The starting design is a 113-residue nanobody that sits against the beta strands of a DUF3224 domain-containing protein from Ramlibacter. All structures and binding outcomes here are computer predictions, not measurements.

Target: MKLLPTSALCRAALMVVCTASASAAFAGPDRPFKGSLQVEERIGRLGRCPGPQGQPSLGGTFTGTGHATHLGAVQISGSHCITSEPGTPPPAFSLAEGHMTMHSASGDEVLADYAGVFTLVTTGTYTFAGQYVITGGTGRFSDATGGGALTGTLTGDVPSFQQSVSLDALGDIRY

Starting binder: DVQLQASGGGSVQAGGSLRLSCVASQNILSIALMGWYRQVPGSQRERVALITRFLTKYAGSVEGRFTISRDNAKNSIYLQMNNLKPEDSAVYYCRALTSGDYWGQGTQVTVSS

Co-folded model of the target and the binder:
């Protein structure tokens, strides 16, 4: 939440503030984290994504809904950069620089970074396999850590640059 | 499906070093969250380190002393453990998270004072 202002409070010479522990007080055990999400992805130019030599700066943006343990019903959004994989049949795409937010109905958020690979299975169907790492959040999740696997199935027409995605998250969270 | 084989444990004196290895039976490192965990008898397993294709994370108790790394060509992850302390004594396990959750057999690390 607001751990950065504590350095300014220490300049005020208040010993109680300077002794505020960087609390391992939330060092409870890791708990299972599981999610089931449905998202709609659009593929296009994304300015924060560097283009490879001679290639366009492509990314994906998505929004969706689902359920996750500890969060309940969620709204989810995020974006990532898309690069080529070295060619083998079937073709694959690499995702990098993924950033996503899961919003619970209570208003608390979980933030995660992700990356992975989409691999063609058959015409109009890809699988995604990758990882996520929880980087924090808001409210009760402000110091959240953890991570796991993110897997899914994409259906849609790649030339239309829109895809429906079913995602499963499996891993751990500590908060 | 995925088998994980951990090795490299042993006994050392405090201040010493060990390097753990974990070999996966399949080429999964580009898609799996991999990690090292440790357990002292009577306690829950604790996360020591994790590695993905894009970052690493460490428990606070080992940060600066332990380094997790990977070699995709060998389907392996490693844990370099330096400046070992008696409280690092435990059974160390490797883990792979993909669509499934896989654990290796442990390797014992014993640090004597």
């Amino acid at each position: 939440m607001k751990l950065l202002p504590t350095s300014a409070l220490c300049r005020a010479a208040l010993m109680v503030v300077c002794t505020a522990s960087a609390s391992a007080a939330f060092a409870g055990p890791d708990r299972p984290f599981k999610g089931s999400l449905q998202v709609e992805e659009r593929i296009g130019r994304l300015g924060r994504c560097p283009g490879p030599q001679g290639q366009p700066s492509l990314g994906g943006t998505f929004t969706g809904t689902g359920h996750a343990t500890h969060l309940g019903a969620v709204q989810i959004s995020g974006s990532h950069c898309i690069t080529s994989e070295p060619g083998t049949p079937p073709p694959a795409f690499s995702l990098a620089e993924g950033h996503m937010t899961m919003h619970s109905a209570s208003g608390d958020e979980v933030l995660a970074d992700y990356a992975g690979v989409f691999t063609l299975v058959t015409t109009g169907t890809y699988t995604f396999a990758g990882q996520y790492v929880i980087t924090g959040g808001t409210g009760r999740f402000s110091d959240a850590t953890g991570g796991g696997a993110l897997t899914g199935t994409l259906t849609g027409d790649v030339p239309s640059f829109q895809q429906s995605v079913s995602l499963d998250a499996l891993g751990d969270i500590r908060y | 499906d995925v088998q994980l084989q951990a090795s490299g444990g042993g006994s050392v004196q405090a201040g010493g070093s060990l390097r753990l290895s974990c070999v996966a039976s399949q080429n999964i490192l580009s898609i799996a969250l991999m990690g090292w965990y440790r357990q002292v008898p009577g306690s829950q397993r604790e996360r020591v380190a994790l590695i993905t294709r894009f970052l690493t994370k460490y428990a606070g108790s080992v940060e600066g002393r332990f380094t997790i790394s990977r070699d995709n060509a060998k389907n392996s992850i490693y844990l370099q453990m330096n400046n070992l302390k008696p409280e690092d004594s435990a059974v160390y396990y490797c883990r792979a998270l993909t669509s499934g959750d896989y654990w290796g057999q442990g390797t014992q690390v014993t640090v004597s004072s």

Numbering is sequential along each chain, with no antibody scheme. The binder's CDR1 makes backbone hydrogen bonds to target Q131, its CDR2 covers target A115 and V133, and its CDR3 reaches target L170 and G171. Binder R47, R53 and R95 form salt bridges with target D30, E85 and D172, respectively.

## Candidate 1: F54V

Does F54V in CDR2 gain or lose affinity relative to the starting design?

Prediction: It loses a great deal. Binder F54 lies against target D113, Y114, A115 and V133, whereas the valine variant has no reliable docked position. Valine is probably too short to span this patch.

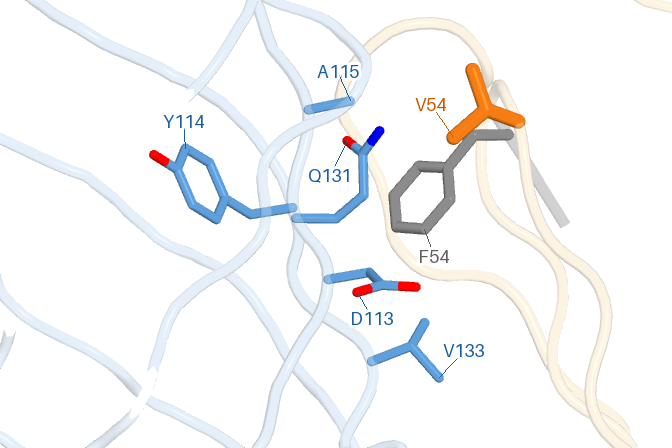
F54V near target D113, Y114, A115, Q131 and V133, with the old side chain gray, the new one orange and target residues blue. These views use one predicted model apiece and draw its polar contacts as dashes; the text goes by what most predictions agree on, which may be fewer bonds.

## Candidate 2: F54H

Would one anticipate weaker binding with F54H?

Prediction: Yes, far weaker, with no convincing complex. Histidine keeps a ring but is smaller and more polar, suggesting that the patch around target A115 and V133 needs a broad nonpolar surface.

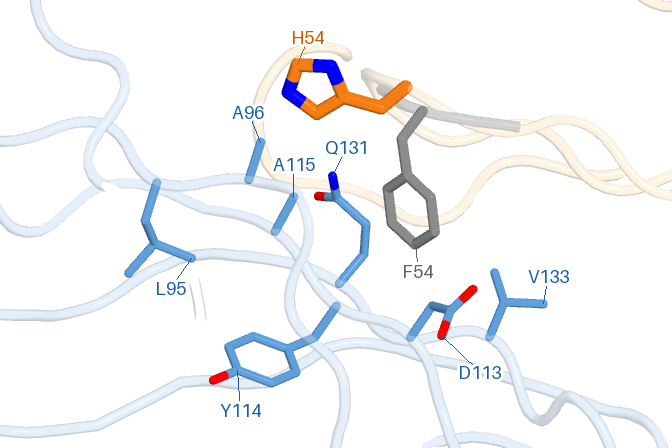
F54H beside target D113, Y114, A115 and V133.

## Candidate 3: L33I

Would L33I in CDR1 count as affinity-maturing?

Prediction: No, it sharply erodes predicted affinity. Binder L33 rests on target Q131, G147 and G148, but the variant does not dock reliably. The two side chains are similar in size and hydrophobicity, so shape may be responsible.

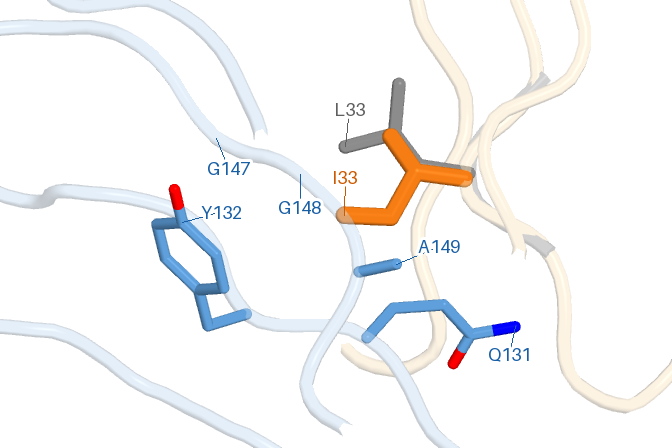
L33I overlaid on the earlier pose, near target Q131, G147 and G148.

## Candidate 4: L55E

Does L55E in CDR2 gain or lose affinity?

Prediction: It gains a great deal and is carried forward. Like leucine, glutamate touches target V133, and binder R47 picks up packing against target D30. The new negative charge lies near target D113, which would ordinarily repel it, so the contacts do not readily explain the gain.

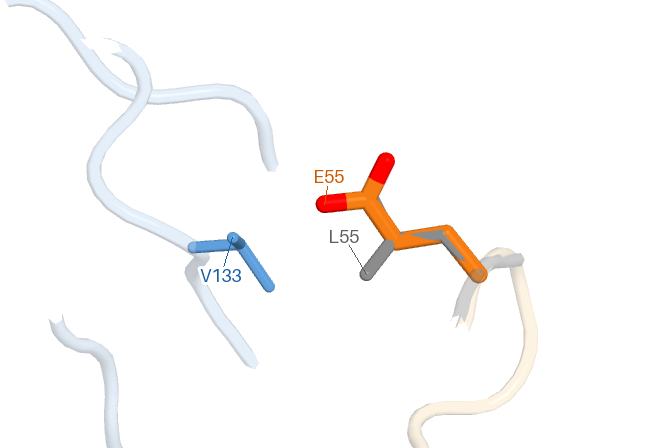
L55E beside target V133.

## Candidate 5: K57Y

Should K57Y in CDR2 bind less well than the best design so far?

Prediction: No, comparable binding is expected, and the mutation is not kept. Tyrosine retains contact with target V133 and hydrogen-bonds to target D113. The pose shifts: binder R47 gains a salt bridge with target D172, while binder R53 trades packing on target A115 and Q131 for V117. These changes may cancel out.

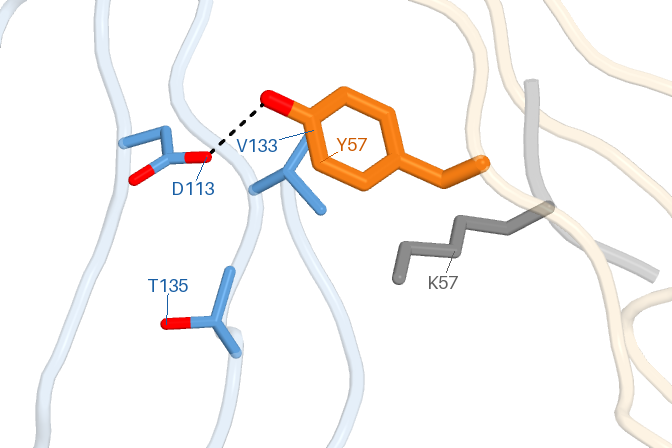
K57Y near target D113, V133 and T135.

## Candidate 6: L29Q

Does L29Q in CDR1 mature affinity?

Prediction: No, computed affinity falls steeply, and no dependable pose emerges. Binder L29 only grazes target Q131, so direct contact explains little. Leucine may instead help shape the loop.

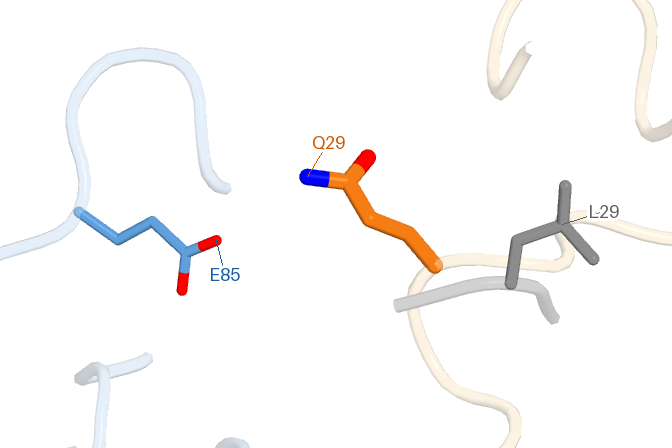
L29Q overlaid on the earlier pose, with target E85.

## Candidate 7: A32L

Is affinity gained or lost with A32L in CDR1?

Prediction: Much is lost. Binder A32 makes a backbone hydrogen bond to target Q131, and the leucine variant cannot be placed with confidence. Such a close approach probably leaves little room for a larger side chain.

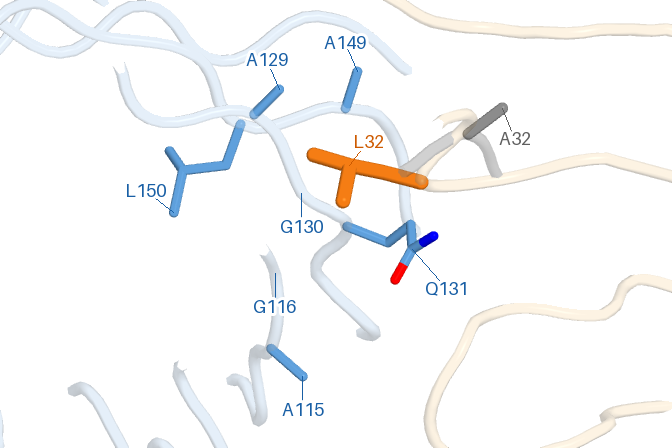
A32L overlaid on the earlier pose, near target A129, G130, Q131 and A149.

## Candidate 8: K57Q

Would one expect K57Q in CDR2 to weaken binding?

Prediction: No, better binding is expected, and K57Q joins L55E. Glutamine stays against target V133 and hydrogen-bonds to the backbone of target I134 and G146, a role that plausibly suits an amide able to both donate and accept. Binder L29, Y37 and R47 also gain hydrogen bonds to target Q131, D172 and D30, respectively, although binder L33 and R53 lose some packing.

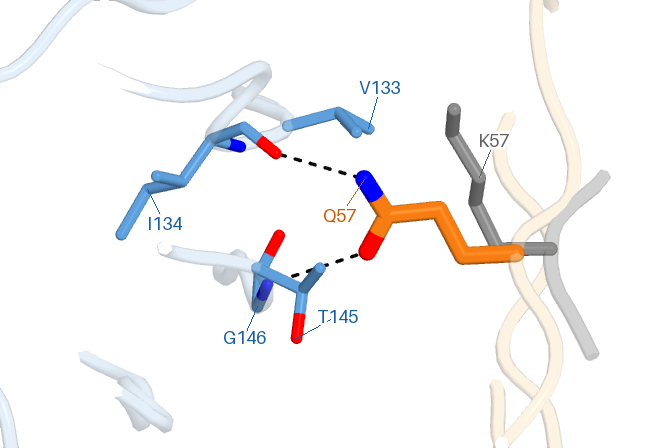
K57Q beside target V133, I134, T145 and G146.

## Candidate 9: R53I

Is R53I in CDR2 an affinity-maturing mutation?

Prediction: No, it severely erodes modelled affinity. Isoleucine keeps the contacts with target A115 and Q131 but loses the salt bridge to target E85, and CDR1's contacts rearrange. Either the missing charge or the branched, nonpolar replacement could be responsible.

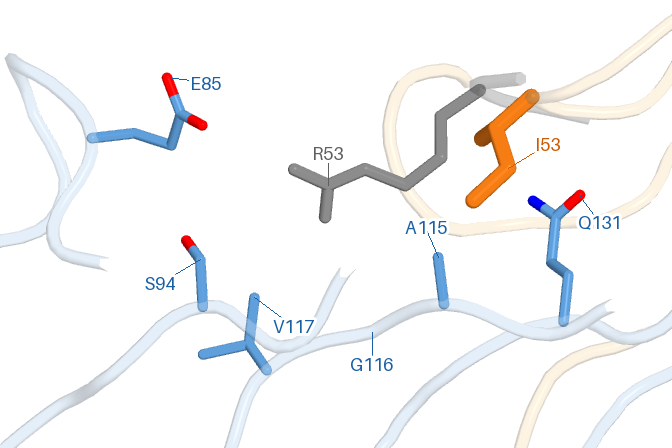
R53I near target E85, S94, A115 and Q131.

## Candidate 10: L29G

Does L29G gain or lose affinity against the best design so far?

Prediction: It loses affinity. The backbone hydrogen bond from binder position 29 to target Q131 disappears, although binder I31 gains one. Glycine makes no steady contact, and, as with glutamine, removing leucine may unsettle CDR1.

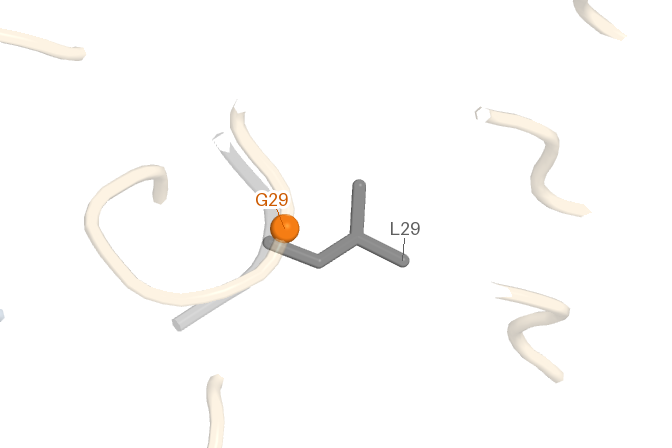
L29G, with no target residue close enough to be drawn.

## Candidate 11: T98W

Would one anticipate poorer binding with T98W in CDR3?

Prediction: Yes, weaker binding is anticipated. Threonine brushes target A149 and L170, and tryptophan merely skims target A149 and T151. The extra bulk apparently finds little to grip, and binder S30 loses its backbone hydrogen bond to target Q131.

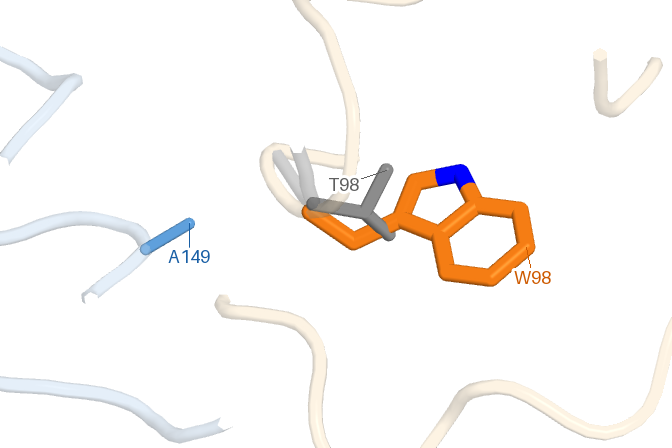
T98W beside target A149.

## Candidate 12: E55W

Would E55W in CDR2 mature affinity?

Prediction: No, predicted affinity drops. Tryptophan removes the like-charge pairing with target D113 and spreads over target D113 to A115 and Q131 to V133. However, binder L29 and A32 lose backbone hydrogen bonds to target Q131, while binder I31 gains one. Disturbing CDR1 may outweigh the added packing.

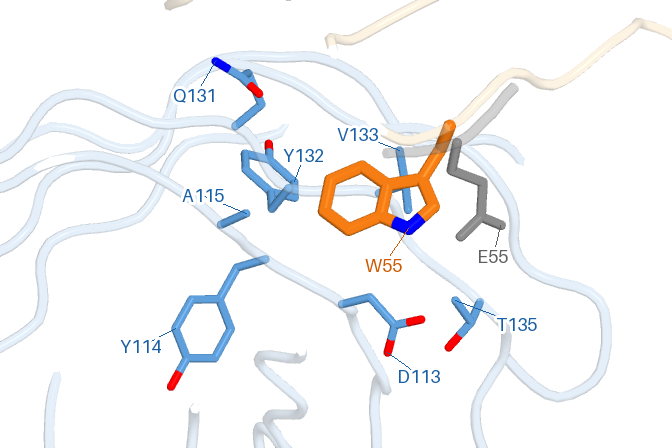
E55W near target D113, Y114, A115, Q131, Y132 and V133.

## Candidate 13: L33V

Does L33V in CDR1 raise or lower affinity?

Prediction: Neither, so leucine stays. Valine keeps contact with target G148 and exchanges target G147 for Q131. It branches near the backbone just as isoleucine does, so branching alone cannot explain L33I, which was tried in an earlier design.

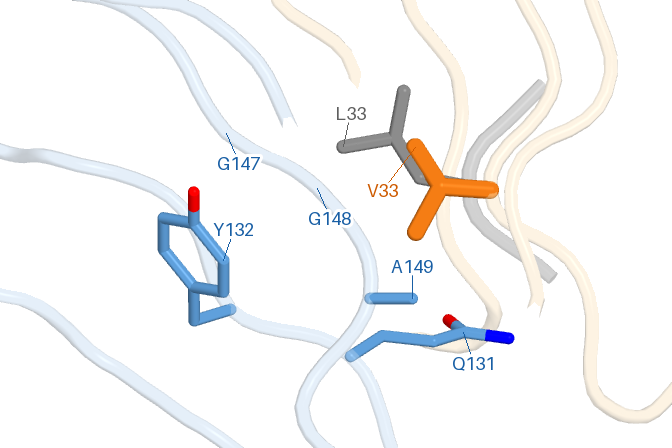
L33V beside target Q131, G147 and G148.

## Candidate 14: R95P

Should R95P in CDR3 bind less well?

Prediction: Yes, much less well, with no trustworthy pose. Proline cannot replace the salt bridge from binder R95 to target D172, and its ring may also distort the backbone. This candidate does not separate the two effects.

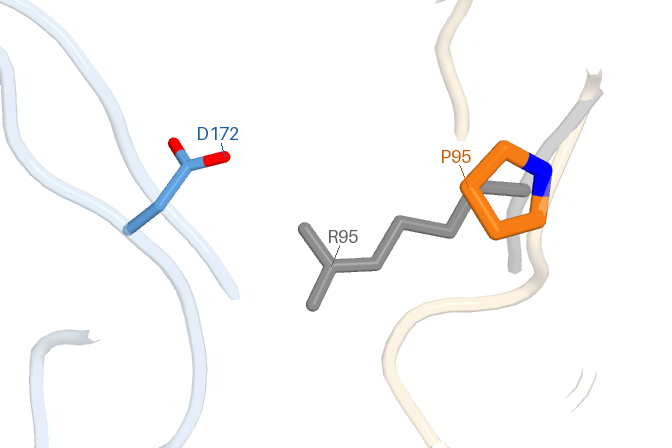
R95P overlaid on the earlier pose, with target D172.

## Candidate 15: A59P

Does A59P in CDR2 qualify as affinity-maturing?

Prediction: No, computed affinity stays about level, and alanine remains. Both residues only graze target R174, suggesting that this position at the rim contributes little.

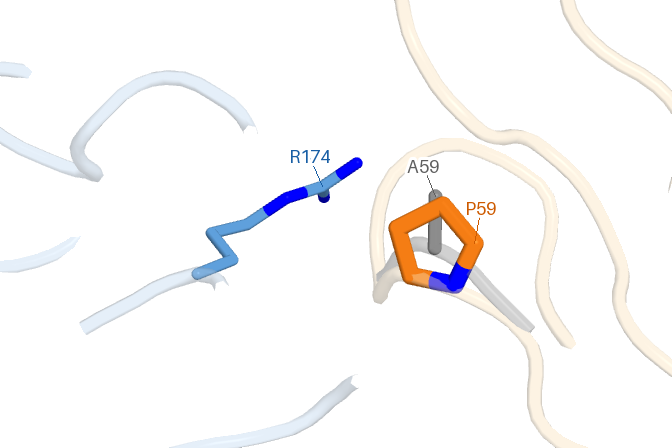
A59P beside target R174.

## Candidate 16: L97F

Does L97F in CDR3 gain or lose affinity?

Prediction: It gains affinity and is carried forward. Phenylalanine keeps leucine's contacts with target G148, L170 and G171 and extends to target D172. Glycines leave the strand backbone exposed, which probably suits a flat ring. The gain comes despite some lost contacts at binder S30, R53 and F54.

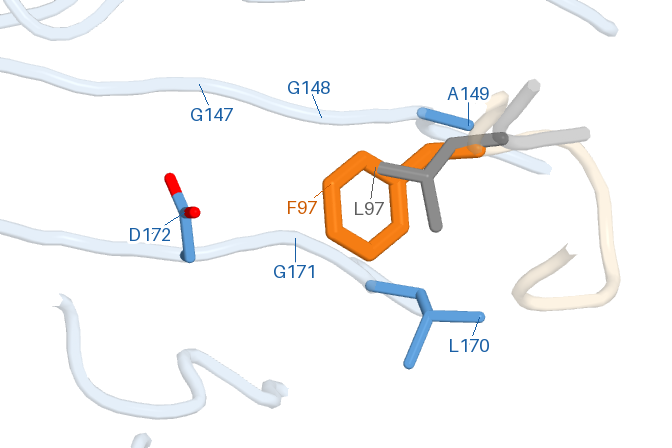
L97F near target G148, L170, G171 and D172.

## Candidate 17: R53S

Would one expect R53S in CDR2 to bind less well than the best design so far?

Prediction: No, similar binding is expected, and arginine stays. In this design, binder R53 already lacks its salt bridge to target E85. Serine preserves the backbone hydrogen bond to target Q131 and replaces packing there with another hydrogen bond. Positive charge thus seems dispensable here, and isoleucine's earlier loss may reflect its shape or nonpolar character.

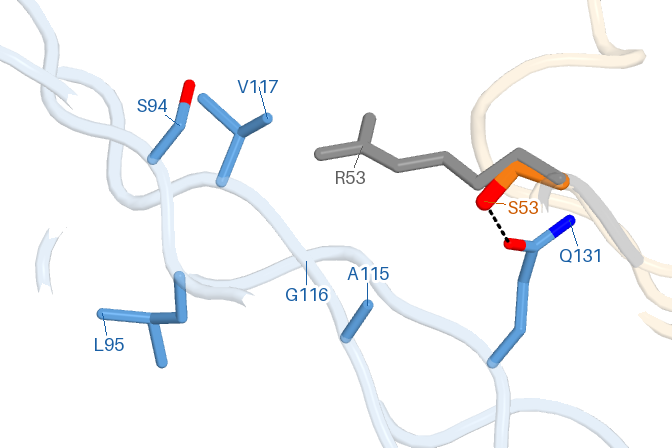
R53S near target S94, A115 and Q131.

## What the target favors

The best design overall carries L55E, K57Q and L97F, and is predicted to bind far better than the start, with a confidently modelled interface.

Final binder: DVQLQASGGGSVQAGGSLRLSCVASQNILSIALMGWYRQVPGSQRERVALITRFETQYAGSVEGRFTISRDNAKNSIYLQMNNLKPEDSAVYYCRAFTSGDYWGQGTQVTVSS

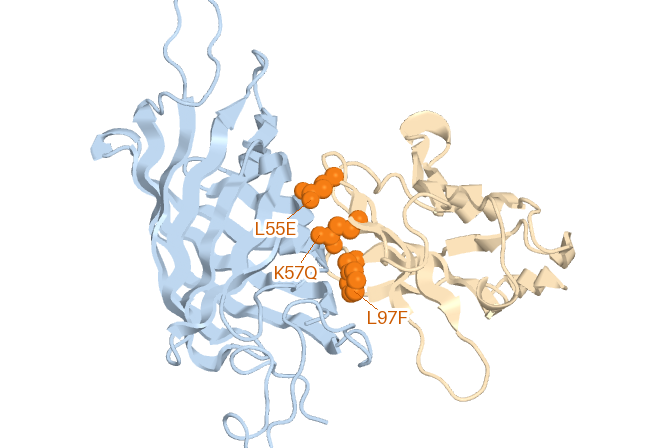
The final complex, with the target pale blue, the binder pale orange and the side chains changed by L55E, K57Q and L97F as orange spheres.

The predictions favor phenylalanine on two patches: binder F54 over target A115 and V133, and binder F97 over target G148, L170 and G171. Around these, they favor binder Q57 for hydrogen bonds to the target backbone, binder R95 opposite target D172, and binder E55, whose advantage remains unexplained. CDR1 fares well along target Q131 with leucine at binder position 29, a small alanine at 32, and leucine or valine at 33. Binder position 53 accepts arginine or serine.

In the binder, the predictions argue against smaller or more polar residues at 29 and 54, isoleucine at 33 or 53, leucine at 32, proline at 95, and tryptophan at 55 or 98. Touching more of the target does not by itself improve predicted binding.